# Designing a nanobody against a bacterial DUF6794 domain-containing protein

The target is a bacterial DUF6794 domain-containing protein, or possibly one domain of it: MTDMPAEPWPQTLEEAVESIMAELSQEDKITVRNTPREDLIRFHHGWGTGIRNSFGLWQGNQALLQACNSTFPDDASMVIIEAVWEQLQSS

The starting nanobody, numbered sequentially rather than by an antibody scheme: QVQLQESGGGLVQPGGSLRLSCAASGLTFSDYDASWYRQAPGKERELVATTTSIGGRTQYADSVKGRFTISRDNAKNTVSLQMNSLKPEDTAVYYCNLANFRTVSLEDYWGQGTQVTVSS

The two are predicted to dock like this:
Amino acid sequence: MTDMPAEPWPQTLEEAVESIMAELSQEDKITVRNTPREDLIRFHHGWGTGIRNSFGLWQGNQALLQACNSTFPDDASMVIIEAVWEQLQSS
Amino acid sequence: QVQLQESGGGLVQPGGSLRLSCAASGLTFSDYDASWYRQAPGKERELVATTTSIGGRTQYADSVKGRFTISRDNAKNTVSLQMNSLKPEDTAVYYCNLANFRTVSLEDYWGQGTQVTVSS
Repeated sequence: MTDMPAEPWPQTLEEAVESIMAELSQEDKITVRNTPREDLIRFHHGWGTGIRNSFGLWQGNQALLQACNSTFPDDASMVIIEAVWEQLQSS
Repeated sequence: QVQLQESGGGLVQPGGSLRLSCAASGLTFSDYDASWYRQAPGKERELVATTTSIGGRTQYADSVKGRFTISRDNAKNTVSLQMNSLKPEDTAVYYCNLANFRTVSLEDYWGQGTQVTVSS
């Protein structure tokens, strides 16, 4: 094995969305799908906190911050939430 | 009836140590990533350390790496923060937080906070 261990965090927006989609229950997917885009901010303090804490946004995941066009974890987590929401609309 | 109660704060001299503890009830603790945040007067609340529910991964703010150690005990529903080599800039109210990205929720859970003061 010549490679360093991979970062445990998603480093692209697509990876972050895939990681979340793999873990969400069907009930939660329905909840997100049925939420109007303008109301997604409601998830900022719950689901968003989980994303910020788990995906290293406070702790050095610059690749994901850049993929979200964000300098602040609060903004990046909302970009990720909106991307999950968009995927659930088109499926 | 989720409750998070921090303990272990206090006044300590620079270079000293403290161990914070957070006891959780009213939820399935093992489902949550557990974190310590801190907030100094006039500053934004900042994430200090996280221990993940899956995989046992720990993560730290750069300002505390090598000095602080987070740990969890799922059997006792507790998360702890061992703080060594304390500096005046570590003075803050420390909060425990439980959240996870695997459920779509409107809230995460916070304790009431415990004061840590590092002063000579």

Every structure and binding outcome here comes from prediction, not measurement.

Trial 1. Phe101Leu, in the binder's CDR3 loop, ranks worse than the starting design, which remains the template, the best design so far. Phe101 lies against target Ile20, Glu23, Gly50, Ile51, Ser54 and Phe55, and makes a backbone hydrogen bond to target Trp47. Leucine keeps all these contacts, so the difference may lie in fit, with a flat ring filling this largely nonpolar site better than a smaller, branched side chain.

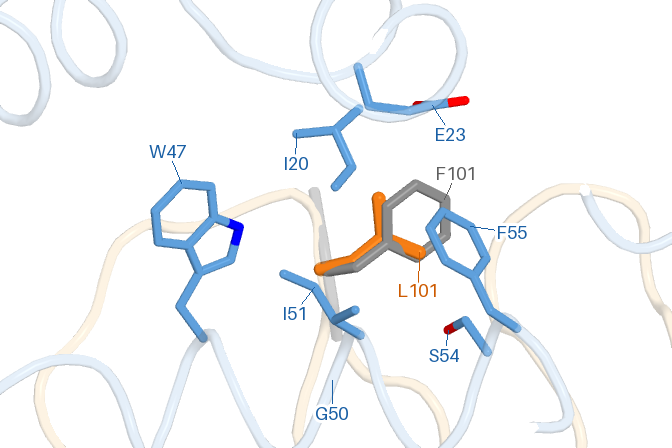
Phe101Leu, with the old side chain in gray, the new one in orange, and target residues including Ile20, Ile51 and Phe55 in blue. Throughout, dashed lines are the polar contacts of just the one model drawn; some don't hold up in repeat predictions, and the text doesn't count them.

Trial 2. Asp33Gly, in CDR1, is predicted to be tolerated, and the template stays as it is. Glycine gives up the aspartate's hydrogen bond to target Ser54, and binder Arg57 loses touch with target Pro8. Neither contact appears essential.

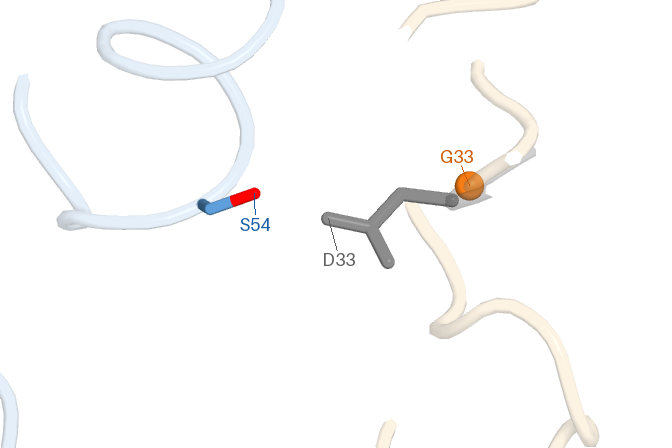
Asp33Gly beside target Ser54.

Trial 3. Ala99Gly, Phe101Leu and Val104Ile, all in CDR3, make a far poorer predicted binder. In the template, Ala99 rests on target Thr49, while Val104 nestles among target Leu24, Asp28, Val32, Phe43 and Trp47. The variant cannot be placed reliably on the target. Phe101Leu alone costs less, which suggests that the other substitutions add to the harm.

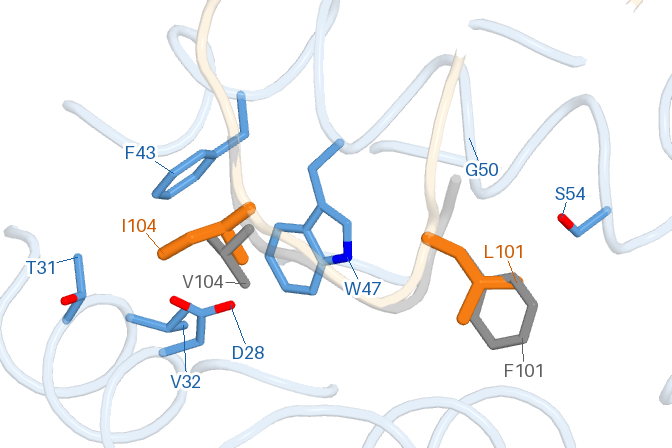
Phe101Leu and Val104Ile with target residues including Val32, Phe43, Trp47 and Ser54.

Trial 4. Phe101Pro is predicted to be severely damaging. No dependable bound arrangement emerges. Proline removes the ring that lies against target Ile51 and Phe55. It also restricts the backbone and lacks an amide hydrogen, so it may disrupt both the loop's shape and its hydrogen bond to target Trp47.

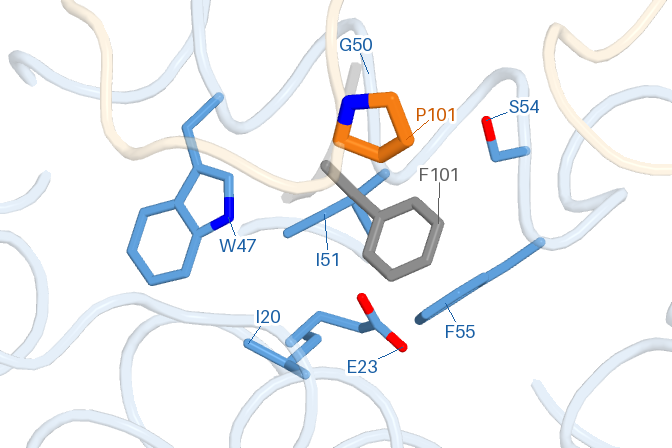
Phe101Pro with target residues including Trp47, Ile51 and Phe55.

Trial 5. Val104Ser, Ser105Leu and Asp108Tyr, in CDR3, together rank far worse. The template has Val104 in a hydrophobic patch, Ser105 paired backbone to backbone with target Trp47, and Asp108 hydrogen-bonded to target His45 and Thr49. A polar serine in that patch or a bulky ring in place of the aspartate could be costly, but the variant's placement is uncertain and no single substitution can be blamed.

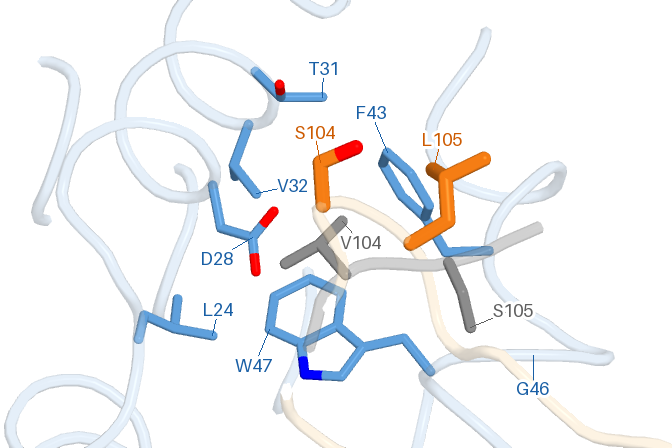
Val104Ser and Ser105Leu overlaid on the template's pose, near target Leu24, Val32, Phe43 and Trp47.

Trial 6. Asp33Pro, Asn97Thr and Phe101Ala are predicted to impair binding greatly. They alter the binder's hydrogen-bond partners for target Ser54 and Asn53, at positions 33 and 97 respectively, and cut the side chain at 101 down to a methyl group. The resulting complex is too uncertain to read, and any of these changes could contribute.

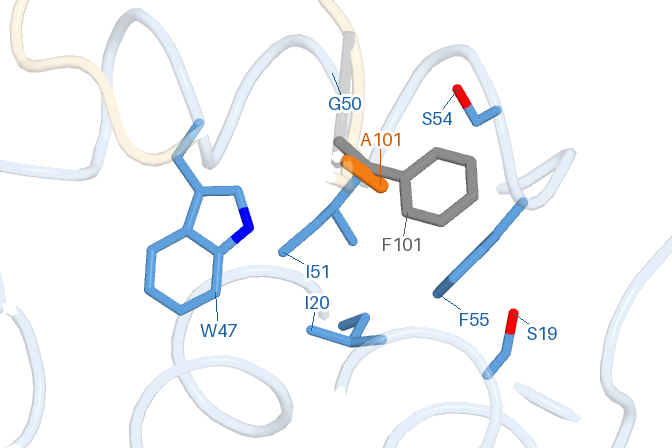
Phe101Ala with target residues including Ile20, Trp47, Ile51 and Phe55.

Trial 7. Phe101Tyr gives a better predicted binder and becomes the template. Tyrosine touches the same target residues as phenylalanine and keeps the backbone hydrogen bond to target Trp47. It preserves the aromatic ring while adding a hydroxyl, but no new contact accounts for the gain.

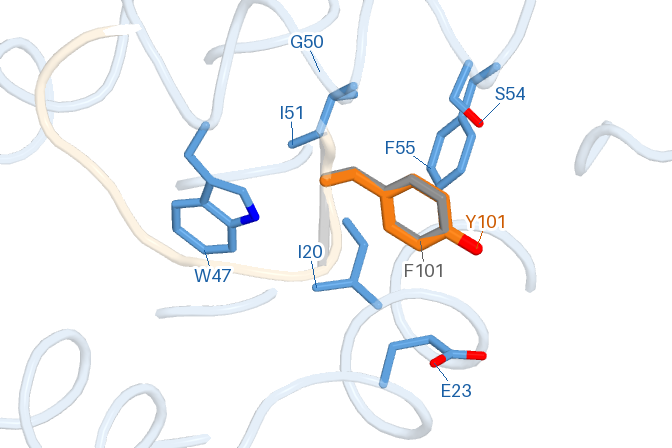
Phe101Tyr with target residues including Ile20, Glu23, Ser54 and Phe55.

Trial 8. Ala99Tyr, Ser105Asp and Asp108Glu rank far below the new template. Before the change, binder Ala99 and Asp108 both sit against target Thr49, Asp108 hydrogen-bonds to it and to the backbone of target Gly46, and binder Ser105 bonds to the backbone of target Trp47. Larger side chains may crowd this close approach, though there is no trustworthy model of the variant complex to confirm it.

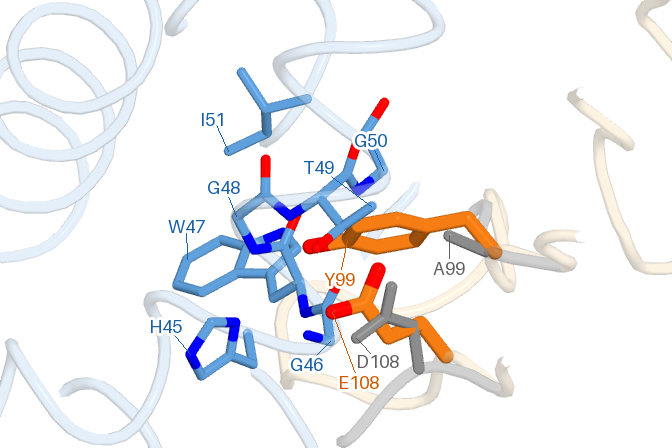
Ala99Tyr and Asp108Glu overlaid on the template's pose, along target His45 to Ile51.

Trial 9. Asp33Lys is predicted to be highly damaging. In this template Asp33 only grazes target Ser54, yet with lysine the binder finds no convincing position. Since glycine is tolerated here, the trouble probably comes from adding a long, positively charged side chain more than from losing the aspartate.

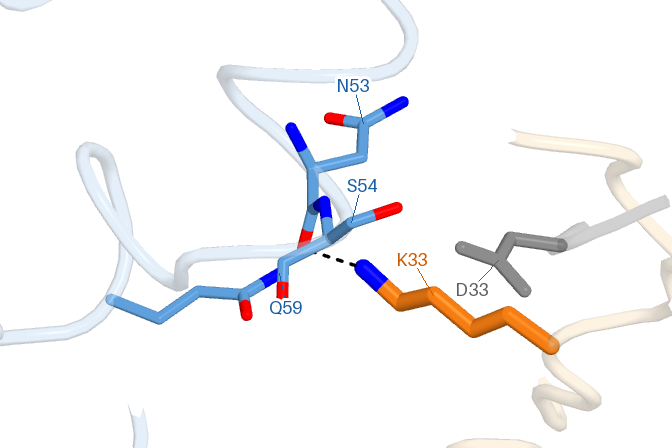
Asp33Lys near target Asn53, Ser54 and Gln59.

Trial 10. Asn100Trp, in CDR3, ranks far worse. Asparagine lightly brushes target Trp47 and Gly50, and tryptophan brushes only Gly50. Binder Arg102 gains a salt bridge to target Glu23, and binder Asp108 gains packing against target His45, so the contacts do not explain the drop. The large indole may suit the loop's shape poorly.

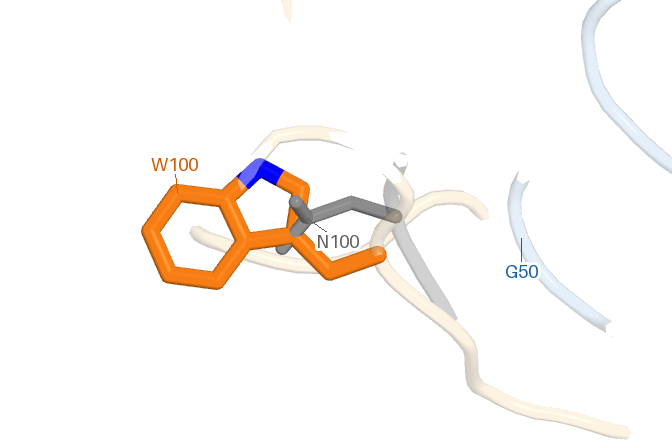
Asn100Trp beside target Gly50.

Trial 11. Glu107Gly, in CDR3, is predicted to improve binding and joins the template. Glutamate makes only glancing contact with target His45 and Gly46, and glycine only with Gly46. Elsewhere, binder Tyr37 gains packing and a hydrogen bond with target Trp58, and binder Thr103 bonds to target Asp28. Meanwhile, a backbone hydrogen bond between binder Gln59 and target Gln59 disappears, and binder Tyr101 and Val104 leave target Ile20 and Leu24, respectively. Glycine's flexibility may let the loop settle more comfortably.

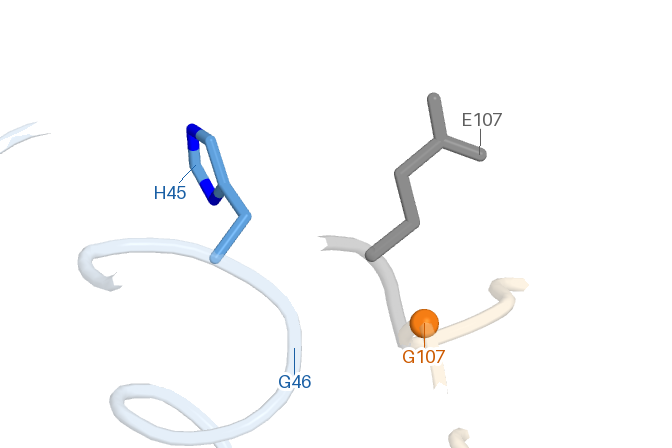
Glu107Gly beside target His45 and Gly46.

Trial 12. Arg102Lys, in CDR3, yields a much poorer predicted binder. Both side chains are positive and both lie against target Glu23. Binder Tyr37 loses its hydrogen bond to target Trp58, while binder Tyr101 regains target Ile20. Arginine's broad, flat guanidinium group may matter beyond its charge, but these modest shifts hardly explain so large a fall.

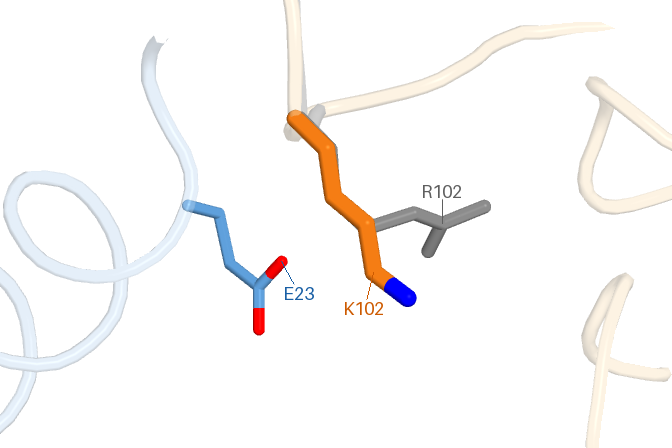
Arg102Lys beside target Glu23.

Trial 13. Tyr101Phe ranks about the same, so the template keeps tyrosine. The two rings make identical contacts, and the backbone hydrogen bond to target Trp47 persists. Tyrosine's earlier advantage does not show with Gly107 in the binder, suggesting that the ring matters more consistently than the hydroxyl.

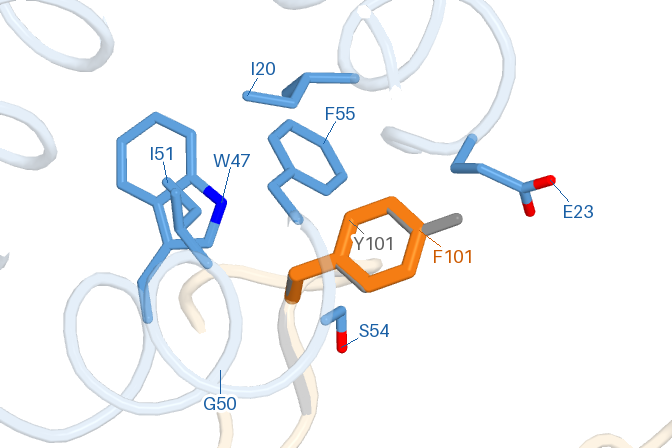
Tyr101Phe with target residues including Glu23, Trp47, Ile51 and Phe55.

Trial 14. Ala99Tyr, this time alone, is predicted to impair binding sharply. Tyrosine keeps alanine's contact with target Thr49 and also reaches target Gly50 and Asn53. Touching more of the target need not mean fitting it better, and the space against this helix probably suits a small side chain.

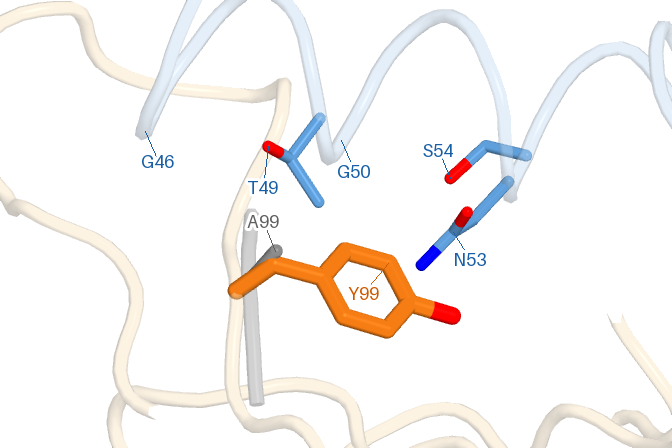
Ala99Tyr with target residues including Thr49, Gly50 and Asn53.

Trial 15. Arg102Trp ranks worse. Tryptophan stays against target Glu23 and adds target Leu24, and other binder residues gain contacts with target Ile20, Glu23 and Asn53. However, binder Tyr37 parts from target Trp58, and binder Tyr101 from target Gly50. That rearrangement may be a poor trade. Charge alone cannot explain the preference for arginine, since lysine keeps the charge and fares worse still.

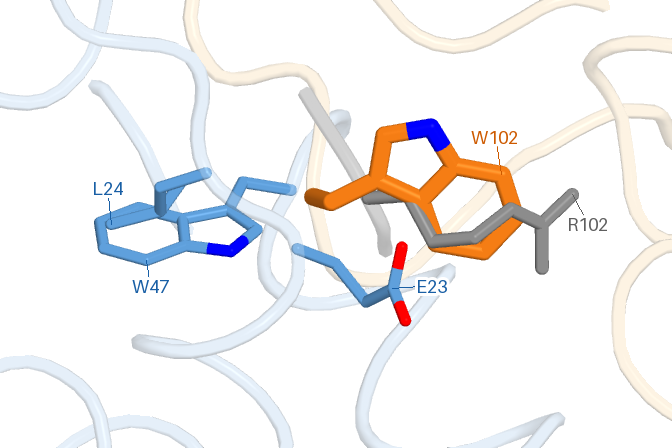
Arg102Trp near target Glu23, Leu24 and Trp47.

Trial 16. Gly107Leu is predicted to be damaging. Either residue merely skims target Gly46, so the contacts offer no explanation. With glycine outranking both glutamate and leucine, this position seems to benefit from backbone freedom or from having no side chain to accommodate.

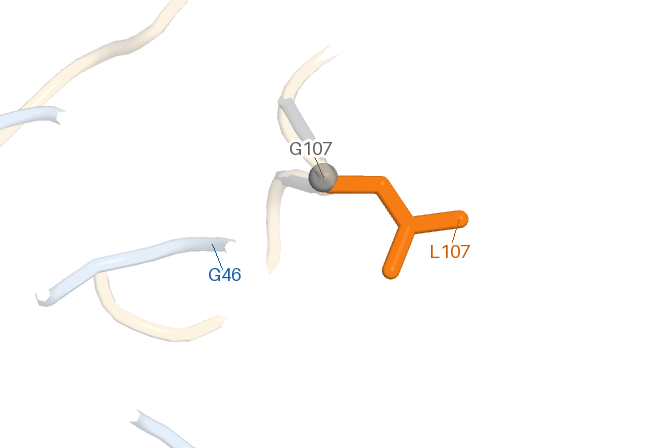
Gly107Leu beside target Gly46.

Trial 17. Gln59Phe in CDR2, with Thr103Phe and Asp108Gly in CDR3, produces a far poorer predicted binder. Each replaces a hydrogen-bonding binder residue: Gln59 bonds to target Trp9, Thr103 to target Asp28, and Asp108 to target Gly46 and Thr49. None of the replacements has a polar side chain, a plausible reason that no clear binding mode appears, though their effects cannot be separated.

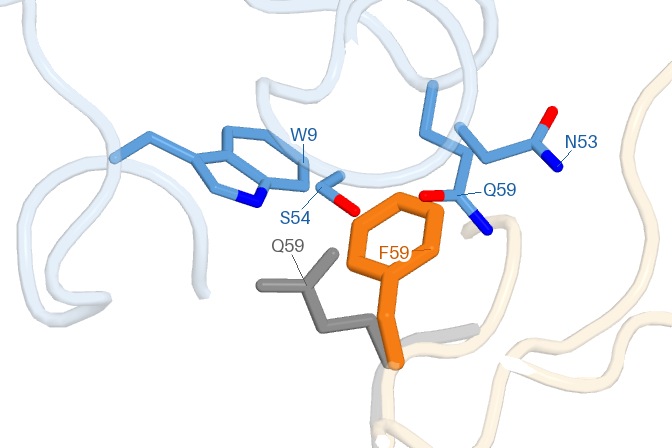
Gln59Phe overlaid on the template's pose, near target Trp9, Asn53, Ser54 and Gln59.

Trial 18. Asp33Leu, Val104Tyr and Leu106Asn rank much worse. In the template, Asp33 hydrogen-bonds to target Ser54, Val104 fits among target Asp28, Thr31, Phe43 and Trp47, and Leu106 scarcely reaches target Gly46 and Trp47. Tyrosine may be too large for the valine's niche, but with simultaneous changes and no reliable complex, that remains a guess.

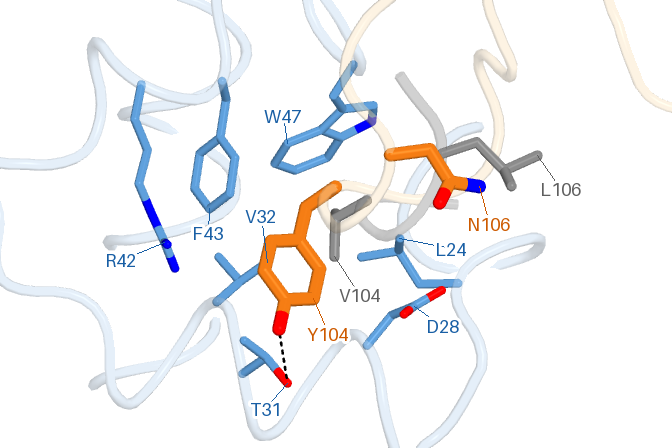
Val104Tyr and Leu106Asn with target residues including Asp28, Thr31, Phe43 and Trp47.

Trial 19. Thr50Tyr in CDR2, with Asn100Ser and Ser105Leu in CDR3, is predicted to be advantageous, and all three enter the template. Where Thr50 hardly reaches target Asn53, tyrosine lies against Asn53 and Ser54 and hydrogen-bonds to the latter. Binder Ser100 keeps the asparagine's faint contacts, and Leu105 trades a light touch on target Asp28 for packing against target Glu27. Binder Gln59 gains hydrogen bonds to target Gln59 and the backbone of target Asn53, and binder Tyr101 returns to target Ile20. The broader interface plausibly helps, but no substitution can be credited individually.

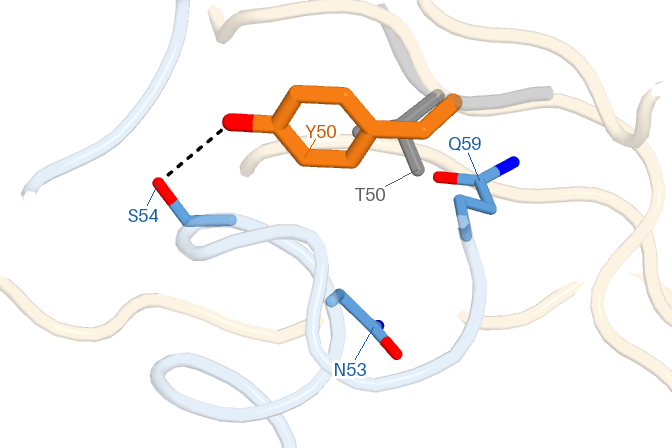
Thr50Tyr near target Asn53, Ser54 and Gln59.

The best design overall carries Thr50Tyr, Asn100Ser, Phe101Tyr, Ser105Leu and Glu107Gly. It is a far better predicted binder than the starting nanobody, and its interface is modelled with confidence.

Its sequence: QVQLQESGGGLVQPGGSLRLSCAASGLTFSDYDASWYRQAPGKERELVAYTTSIGGRTQYADSVKGRFTISRDNAKNTVSLQMNSLKPEDTAVYYCNLASYRTVLLGDYWGQGTQVTVSS

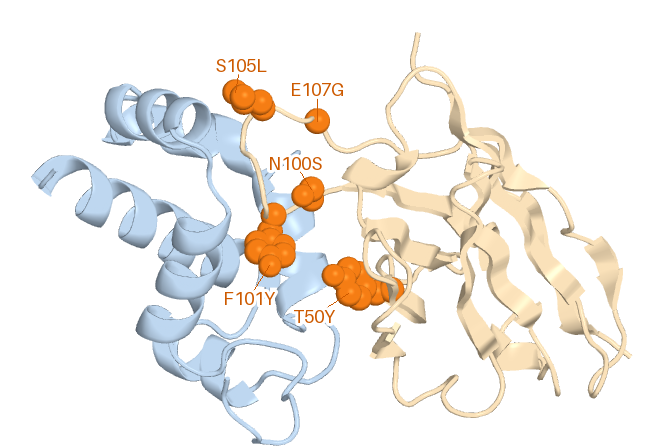
The final complex, with the target in pale blue, the binder in pale orange, and side chains that differ from the start as orange spheres.

Against this target, the predictions favor an interface carried mainly by CDR3. Binder position 101 does best with an aromatic ring, tyrosine or phenylalanine, facing target Ile20, Ile51 and Phe55. Arginine is preferred at 102, beside target Glu23, as are a small alanine at 99, against target Thr49, and glycine at 107. Binder Val104 supplies a compact hydrophobic group next to target Phe43 and Trp47, and binder Asp108 a short hydrogen-bond acceptor for target Gly46 and Thr49. Their importance is less certain, because they are only ever replaced alongside other residues.

The favored design also surrounds target Asn53 and Ser54 with hydrogen-bonding partners: binder Ser35, Tyr37, Tyr50, Arg57, Gln59 and Asn97. The binder's framework Leu47 covers target Trp58 and Gln59. Binder Tyr50, Ser100 and Leu105 are supported only as a set.

The predictions disfavor leucine or proline at binder position 101, bulky aromatics at 99 or 100, lysine at 33, lysine or tryptophan at 102, and glutamate or leucine at 107. Within CDR3, they appear to reward side chains that fit the available space more than those that simply add contacts.